Researcher: The target is the ribonuclease P protein component from Euzebyales, possibly one domain of it. Its sequence: MLPSRLHRSSDIRAVLTGRNVVHGGDVVVHATGRARRAGGAGTGTGRDATRVAVVAGRKVGGAVQRNRAKRRLRAALAGGTLPPGLDVVVVARRGVLTADFTSLRTELAGLVRRAASRIPIAS
The starting binder is an 87-residue minibinder. Its sequence: NERYRKDLIILLKMAKKYLENGNSENPEEEPDPYDLLMAIVSLRDKIDIDEEILSILIEILFDEDPEEFEEKMKKFYRLMIKIVLGQ

This is the structural model for those sequences.
Amino acid sequence: MLPSRLHRSSDIRAVLTGRNVVHGGDVVVHATGRARRAGGAGTGTGRDATRVAVVAGRKVGGAVQRNRAKRRLRAALAGGTLPPGLDVVVVARRGVLTADFTSLRTELAGLVRRAASRIPIAS
Amino acid sequence: NERYRKDLIILLKMAKKYLENGNSENPEEEPDPYDLLMAIVSLRDKIDIDEEILSILIEILFDEDPEEFEEKMKKFYRLMIKIVLGQ
């Protein structure tokens, strides 16, 4: 199941400038909690759906390598269940290109859960 | 304070190196815009971070057009110079 996409620059900025970051060997995960949005909640996709943006930095390689890294991360995210109510930015490191896919999926799921556990107020 | 200034000078040198070598054959030696963004964010309690700087770096993270990328990196570099010079 593909997660919803995080699109807006201001929302991405809020995640990346926050203090909640978890570093893995192959990826970095930023996350922030999202208050329920009454005005934007008309889609029928569950009001607490987690949204994800995927980034590949220049250290990953050229455009081909960066697109491949983003595809691998999106595939890894599609295979799991994410905690609800988050805005998440996943940043690829070079290791995403060569990591075993099952290991990448497991690492990513663990990092997202750790980032979620660090958000202080769930209610 | 001197650690803080040293960090800014390192970031400025990294940005300058990237502008001079923008299409380097060795991407491991180029500054990563994500690393630059994180370094700027880490200094937000010490400097008044211009929203424009953050916006530029975030756009760079998602920009795949080489000409737009290069122009945005130049703009970022110029803004960083202003910060280092005490603006």
How does it sit?

Modeller: Its second and third helices do most of the work. The target site is rich in positive charge, and the binder meets it with acids: Asp35 pairs with target Lys59, Asp45 with Arg19, Glu51 with Arg13, and Glu64 with Arg66 and Lys70. Between them, Leu37, Met38, Leu61 and Phe62 cover target Ile12, Leu16 and Val55, while Tyr34 hydrogen-bonds to His30 and lies against Val91. All of this, structures and binding effects alike, is computed; nothing here has been measured in a laboratory, and whether any of these designs really binds is unknown.

Researcher: This design is the baseline, then. Trial 1 combines Y18R, I58A and L61K. What is the predicted impact on binding strength?

Modeller: Tyr18, on helix 1, only grazes target Arg58. On helix 3, Ile58 rests on Arg13 and Leu61 on Val55. Predicted binding strength decreases, by a large margin, and the baseline stays. The model can't place this variant reliably, so there are no new contacts to read. A likely contributor is L61K, which puts a charge where a greasy side chain met Val55.

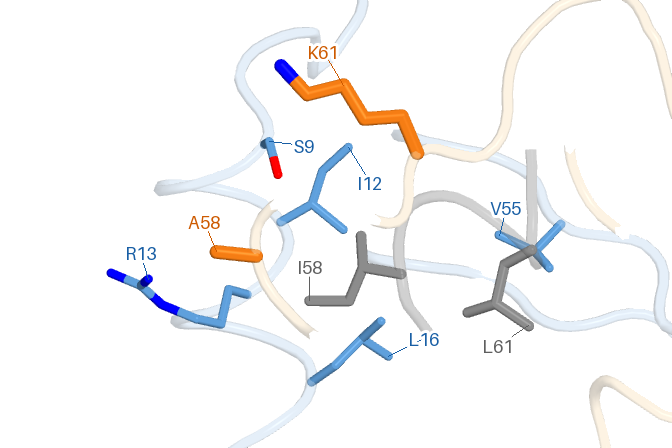
Close-up of I58A and L61K, with the variant laid onto the earlier design's pose: old side chains gray, new ones orange, and target residues Ser9, Ile12, Arg13, Leu16 and Val55 blue. Here and below, any dashes link polar atoms that lie close in one sampled model; the text goes by what most predictions agree on, which may be fewer bonds.

Researcher: Trial 2 is I58T with I83L. Does the pair make this a weaker binder of the target?

Modeller: Ile58 touches target Arg13; Ile83, on helix 4, has no steady target contact. No, a stronger one is predicted, by a plain margin, so both mutations carry forward into the new baseline. Thr58 now reaches Ile12 as well as Arg13, and the neighbouring Ser55 gains contact with Arg13. Threonine's small, partly polar side chain may suit a spot beside an arginine. Leu83 still touches nothing on the target, but the two mutations aren't tested apart.

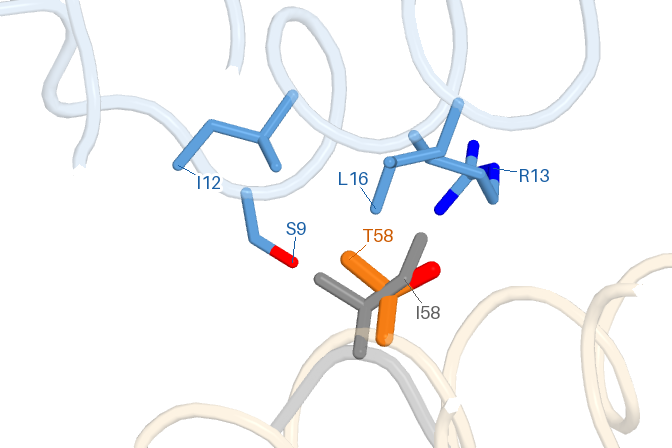
Close-up of I58T, with target residues Ser9, Ile12, Arg13 and Leu16.

Researcher: Trial 3 takes R44L, S55I and T58F. Is this variant predicted to bind worse?

Modeller: Arg44, on helix 2, hydrogen-bonds to the backbone of target Thr17, though it sits near the like-charged Arg19. Ser55 hydrogen-bonds to Arg13, and Thr58 touches Ile12 and Arg13. Yes, much worse in the prediction; the baseline stays. No dependable pose comes out. One plausible cost is S55I, since isoleucine's side chain can't hydrogen-bond to Arg13.

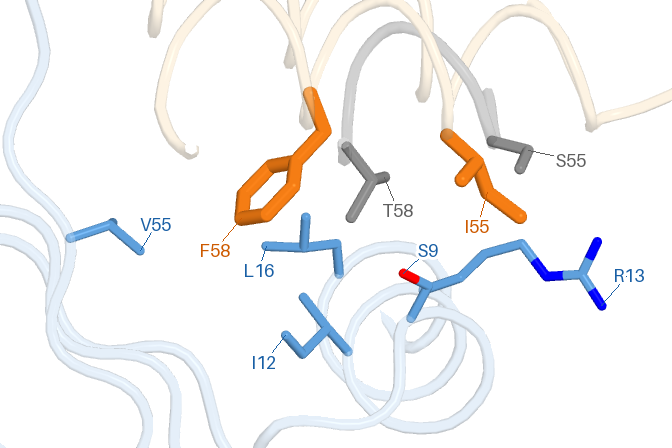
Close-up of T58F and S55I, with target residues Ser9, Ile12, Arg13, Leu16 and Val55.

Researcher: Say we engineer E28M, Y34D and F62M into the baseline for trial 4. Gain, loss, or no real change in predicted binding?

Modeller: Glu28, in a loop, pairs with target Arg94. Tyr34, on helix 2, hydrogen-bonds to His30 and also touches Val91 and Arg93. Phe62, on helix 3, covers Ile12 and Val55. A large predicted loss, and the baseline stays. The complex isn't placed with confidence. Y34D probably hurts by giving up the aromatic ring that lay against His30 and Val91.

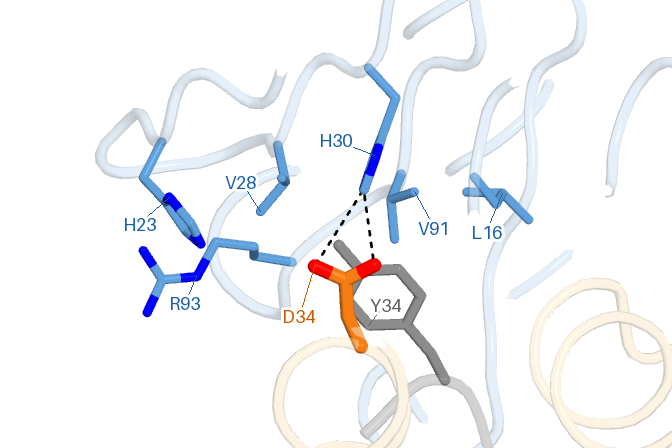
Close-up of Y34D, with target residues Leu16, His23, Val28, His30, Val91 and Arg93.

Researcher: In trial 5, D32H, M38N and L61V go in together. What impact is predicted on binding strength?

Modeller: Asp32, in the loop before helix 2, touches target Gly57 and Lys59 and hydrogen-bonds to the backbone of Arg58. Met38 lies on Leu16 and His30, and Leu61 on Val55. Predicted binding strength decreases sharply; the baseline stays. Again the pose can't be trusted. M38N likely contributes, because asparagine is polar where methionine met the greasy Leu16.

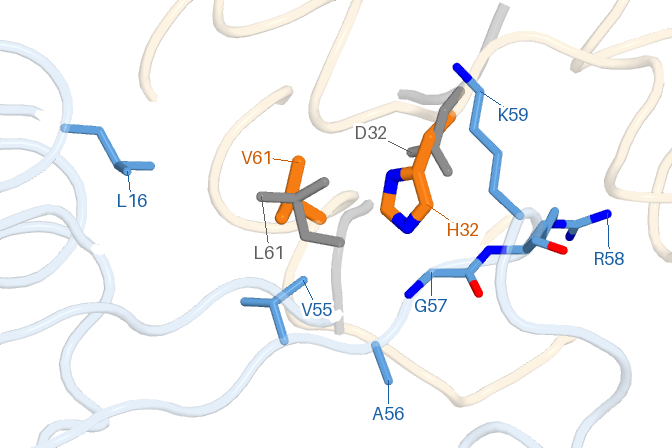
Close-up of D32H and L61V, with target residues Leu16, Val55, Ala56, Gly57, Arg58 and Lys59.

Researcher: Trial 6 is D32T, S55F and F69G. Does it make a weaker binder?

Modeller: Asp32 and Ser55 hold the contacts already described, and Phe69, on helix 4, rests on target Arg58. Yes, far weaker by prediction, so the baseline stays. Thr32 keeps only Lys59, Phe55 touches Ser9 and Arg13 without the hydrogen bond, and Gly69 reaches nothing steadily. Arg44 also loses its hydrogen bond to Thr17. The likeliest reason is lost contact: threonine lacks aspartate's charge, and glycine has no side chain to cover Arg58.

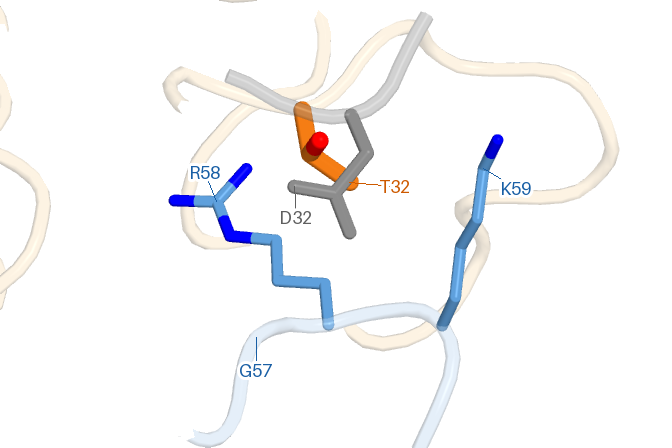
Close-up of D32T, with target residues Gly57, Arg58 and Lys59.

Researcher: For trial 7, D45S, L61S and E64R. Is the variant going to bind worse, as predicted?

Modeller: Asp45 pairs with target Arg19, Leu61 covers Val55, and Glu64, in the loop after helix 3, pairs with Arg66 and Lys70. Yes, much worse is the prediction; the baseline stays. Ser45 and Ser61 make only glancing contacts, and Arg64 now sits against Arg66. Phe62 picks up Leu16, Ala56 and Gly57, which evidently doesn't compensate. Two positive charges side by side, where there was an attraction, probably account for part of the loss.

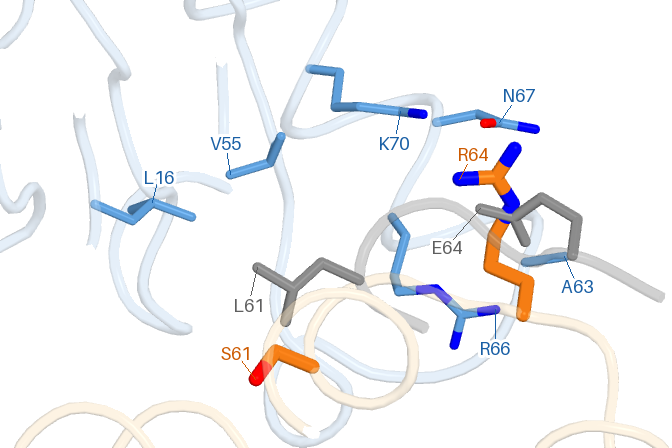
Close-up of E64R and L61S, with target residues Leu16, Val55, Ala63, Arg66, Asn67 and Lys70.

Researcher: Suppose trial 8 puts in E28P, L54K and D63T. Gain, loss, or no real change?

Modeller: Glu28 pairs with target Arg94, Leu54 on helix 3 lies against Arg13, and Asp63 has only a faint contact with Arg58. A large loss is predicted, and the baseline stays. No reliable pose supports new contacts. L54K brings a positive charge towards Arg13, so repulsion is a reasonable inference.

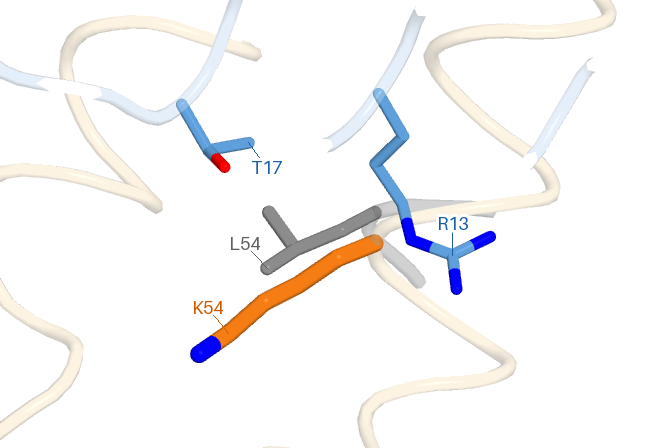
Close-up of L54K, with the variant laid onto the earlier design's pose and target residues Arg13 and Thr17.

Researcher: Trial 9 is Y34F, R44H and E51R. What happens to predicted binding strength?

Modeller: Tyr34 bonds to target His30, Arg44 to the backbone of Thr17, and Glu51, on helix 3, lies lightly near Arg13. Predicted binding strength decreases by a large margin; the baseline stays. The model settles on no clear placement. E51R swaps an acid for a base close to Arg13, and Y34F removes the hydroxyl, so either could contribute.

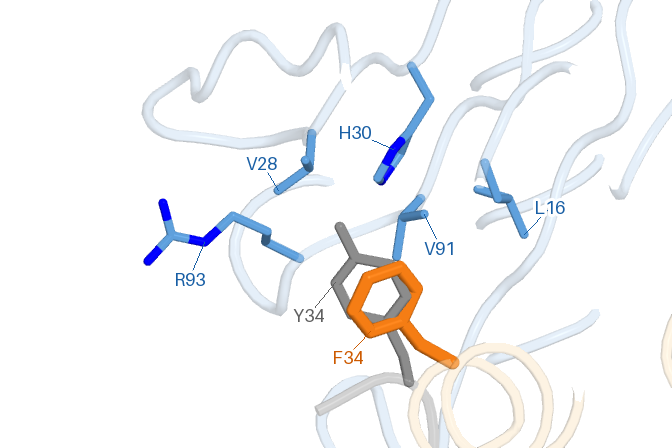
Close-up of Y34F, with target residues Leu16, Val28, His30, Val91 and Arg93.

Researcher: Does R44Q with F69P, trial 10, make the binder weaker?

Modeller: Arg44 holds the backbone of target Thr17, and Phe69 rests on Arg58. Yes, far weaker in the prediction, and the baseline stays. The whole pose shifts. Gln44 still hydrogen-bonds to Thr17 and touches Arg13, and Glu30 gains a salt bridge with Arg58. But Pro69 has no steady contact, and Asp45 loses its salt bridge with Arg19. That lost charge pairing is a likely part of the cost.

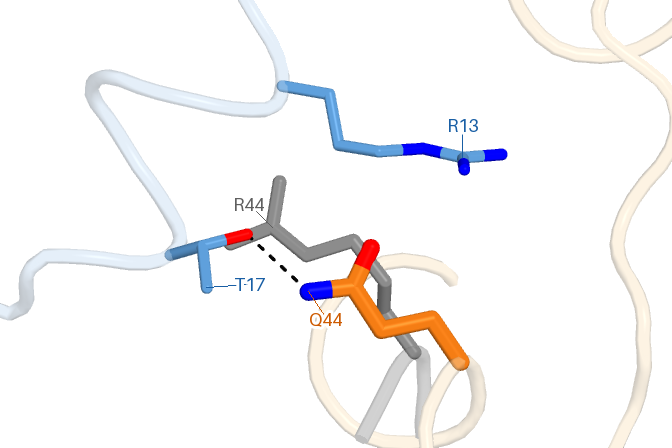
Close-up of R44Q, with the old binder laid onto the new pose and target residues Arg13 and Thr17.

Researcher: Trial 11 pairs R44K with T58R. Is that variant predicted to bind worse?

Modeller: Arg44 has its Thr17 bond, and Thr58 touches target Ile12 and Arg13. Yes, much worse by prediction; the baseline stays. There is no pose worth interpreting. Arg58 would bring a positive charge up to Arg13, which probably repels it. Lysine keeps the charge at position 44, yet that doesn't rescue the pair.

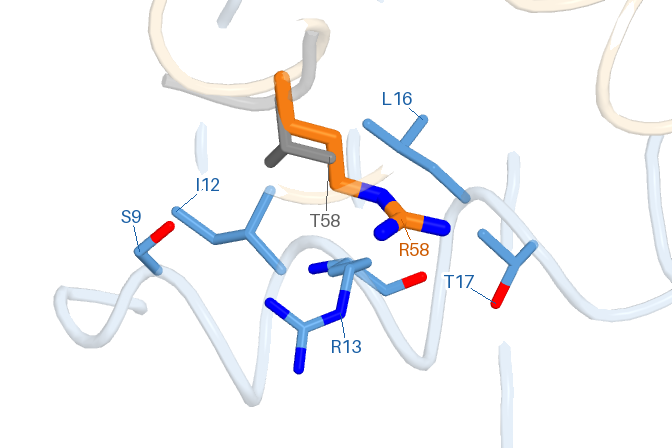
Close-up of T58R, with the variant laid onto the earlier design's pose and target residues Ser9, Ile12, Arg13, Leu16 and Thr17.

Researcher: Say D32F, D63Q and E64K are engineered in for trial 12. Gain, loss, or no real change?

Modeller: Asp32 touches target Gly57 and Lys59 and bonds to the backbone of Arg58, Asp63 scarcely meets Arg58, and Glu64 pairs with Arg66 and Lys70. Loss, and a large one, is expected from the model; the baseline stays. The variant has no confident placement. All three mutations remove a negative charge facing a basic surface, which probably weakens the attraction.

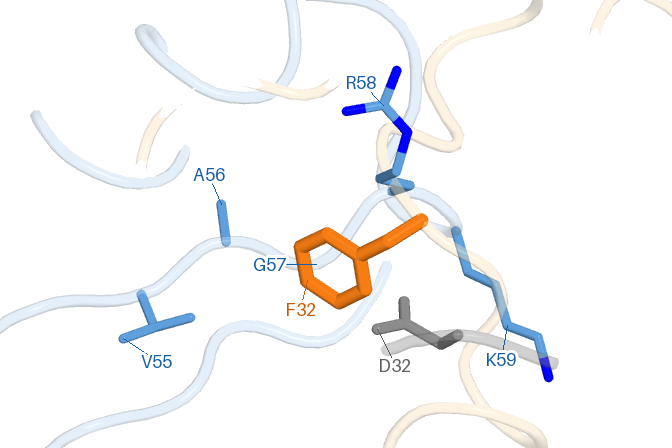
Close-up of D32F, with the variant laid onto the earlier design's pose and target residues Val55, Ala56, Gly57, Arg58 and Lys59.

Researcher: Trial 13 is E59I, E64Y and F69W. What is the predicted impact?

Modeller: Glu59, on helix 3, just brushes target Ser9; Glu64 pairs with Arg66 and Lys70; Phe69 covers Arg58. Predicted binding strength decreases greatly, and the baseline stays. Once more the placement is too uncertain to read. Tyrosine can't replace glutamate's charge at position 64, a likely factor. Tryptophan keeps an aromatic ring at 69, so its share is unclear.

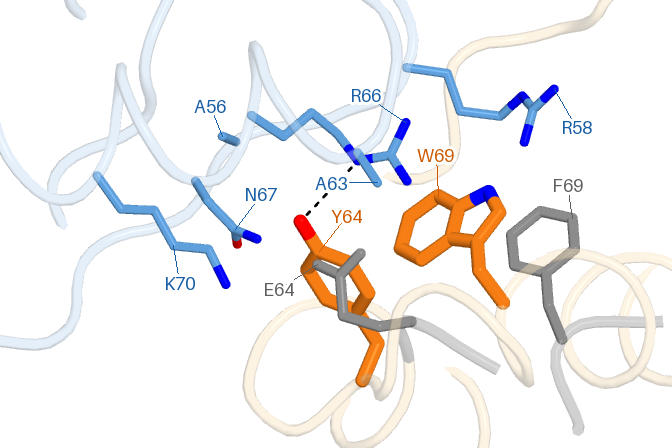
Close-up of E64Y and F69W, with target residues Ala56, Arg58, Ala63, Arg66, Asn67 and Lys70.

Researcher: Does E51I with L61Y, trial 14, weaken the binder?

Modeller: Glu51 lies near target Arg13, and Leu61 covers Val55. Yes, it is predicted to be far weaker; the baseline stays. Yet Ile51 touches Arg13, and Tyr61 reaches both Val55 and Gly57. The only listed loss elsewhere is Asp32's contact with Gly57. Removing the acid near Arg13 may matter, but the contacts don't explain so large a drop.

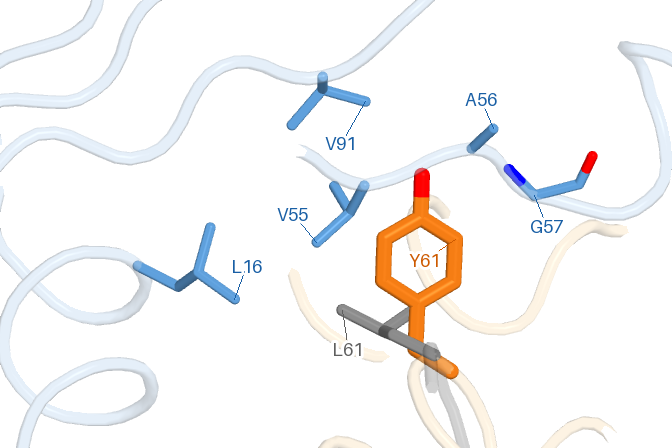
Close-up of L61Y, with target residues Leu16, Val55, Ala56, Gly57 and Val91.

Researcher: Trial 15 takes F62I, D63S and P66E. Is it predicted to bind worse?

Modeller: Phe62 covers target Ile12 and Val55, Asp63 barely meets Arg58, and Pro66, at the start of helix 4, has no steady contact. No, better, by a plain predicted margin, and all three mutations join the baseline. Ile62 touches Ser9 and Ile12, and the backbones of residues 62 and 63 both hydrogen-bond to Lys70. Glu66 forms a salt bridge with Arg66 and bonds to the backbone of Ala63. Elsewhere, Glu30 pairs with Arg58 and Asp32 with Arg93, though Glu64 loses Lys70. More acid-to-base pairing is the likely benefit, but the credit can't be divided among the three.

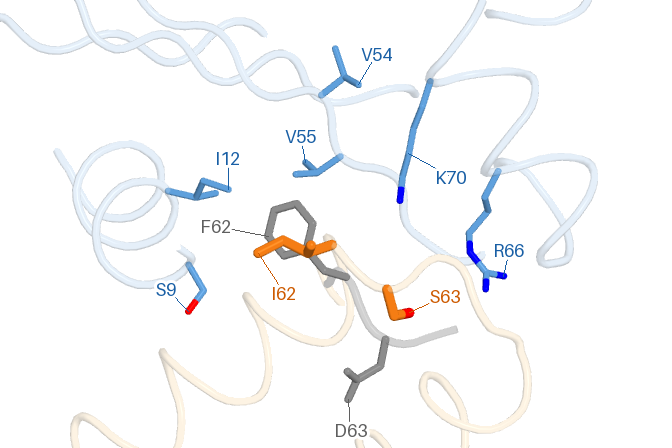
Close-up of F62I and D63S, with target residues Ser9, Ile12, Val54, Val55, Arg66 and Lys70.

Researcher: On that baseline, trial 16 is S55Y with S63D. Gain, loss, or no real change?

Modeller: Ser55 touches target Arg13, and Ser63 bonds to Lys70 through its backbone. A plain loss is predicted, so the baseline stays. Tyr55 still touches Arg13, but Asp63 has no steady contact. Glu64 regains Lys70, while Glu30 loses Arg58 and Asp32 loses Arg93. Losing those two salt bridges probably outweighs regaining one.

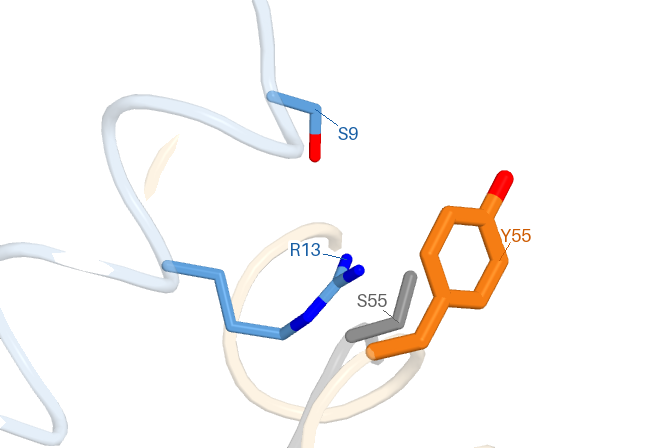
Close-up of S55Y, with target residues Ser9 and Arg13.

Researcher: Trial 17 is T58I, again with S63D. How does predicted binding strength change?

Modeller: Thr58 touches target Ile12 and Arg13, and Ser63's backbone holds Lys70. Predicted binding strength decreases, plainly but not drastically; the baseline stays. Ile58 meets Arg13 and Leu16, and Asp63 again has no steady contact. Glu64 regains Lys70, but Glu30's salt bridge with Arg58 goes, as does Tyr34's contact with Arg93. The lost salt bridge is a plausible cause; the mutations' separate shares are unknown.

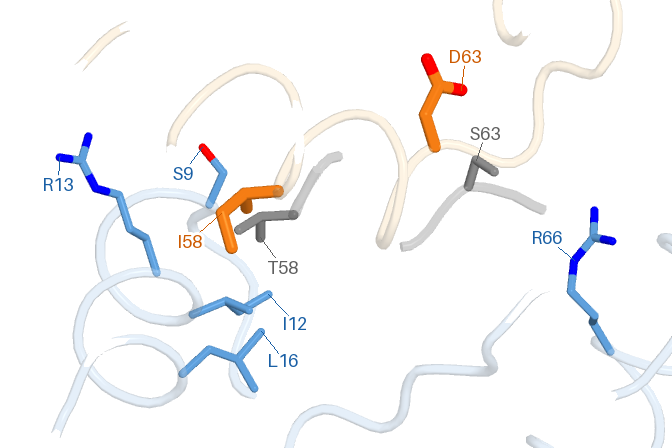
Close-up of T58I and S63D, with target residues Ser9, Ile12, Arg13, Leu16 and Arg66.

Researcher: Does L61Y with I62L, trial 18, make a weaker binder?

Modeller: Leu61 covers target Val55 and shares a backbone hydrogen bond with Ala56; Ile62 touches Ser9 and Ile12, and its backbone bonds to Lys70. Yes, plainly weaker by prediction, and the baseline stays. Tyr61 touches Leu16, Val55 and Gly57, and Leu62 adds Val55, so greasy contact actually grows. Both backbone bonds disappear, however, along with Glu30's salt bridge and Asp32's bond to the Arg58 backbone. Those lost polar contacts probably cost more than the added cover returns.

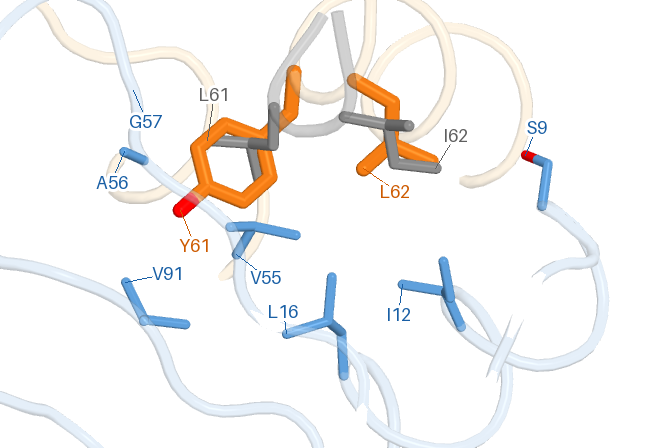
Close-up of L61Y and I62L, with target residues Ser9, Ile12, Leu16, Val55, Ala56, Gly57 and Val91.

Researcher: Which design finishes best, and what does it contain?

Modeller: The baseline set in trial 15, carrying I58T, I83L, F62I, D63S and P66E. It is predicted to bind far better than the starting design.
Its sequence: NERYRKDLIILLKMAKKYLENGNSENPEEEPDPYDLLMAIVSLRDKIDIDEEILSILTEILISEDEEEFEEKMKKFYRLMIKLVLGQ

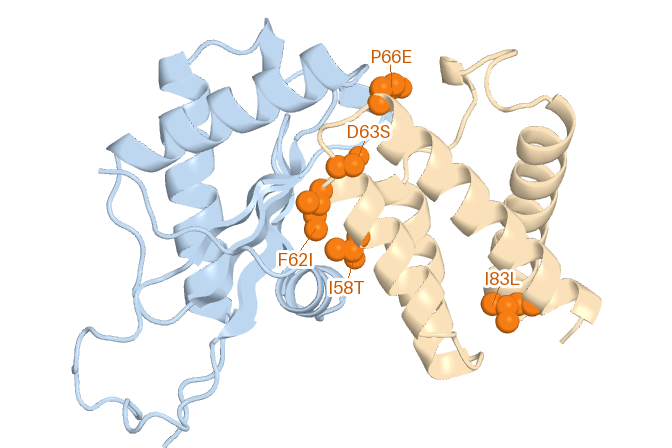
The whole final complex, target pale blue and binder pale orange, with the side chains that differ from the start as orange spheres.

Researcher: So what does this target want from a binder?

Modeller: Above all, the predictions favor acids facing its basic patches. Asp32, Asp35, Asp45, Glu51, Glu64 and Glu66 all meet arginines or lysines in the final model, as does Glu30. Every replacement tried at 32, 45, 51 and 64 falls in a losing trial, and bringing in a base there, or at 54 or 58, looks especially risky.

Between the acids, the site favors greasy side chains of the right shape: leucine at 61, where lysine, valine, serine and tyrosine all sit in losing trials, isoleucine at 62, and methionine at 38. Tyrosine at 34 and phenylalanine at 69 look worth keeping, since even the aromatic swaps Y34F and F69W appear only in losing sets. Near target Arg13, small and partly polar side chains fare best, serine at 55 and threonine at 58. Arginine at 44 also looks worth keeping, for its bond to the Thr17 backbone, despite the nearby Arg19. Serine at 63 is favored over aspartate, threonine and glutamine.

Hold all this with some doubt. Every trial combines mutations, so no single one is proven responsible, and added contact alone is a poor guide: trials 14 and 18 widen the greasy cover and are still predicted to lose.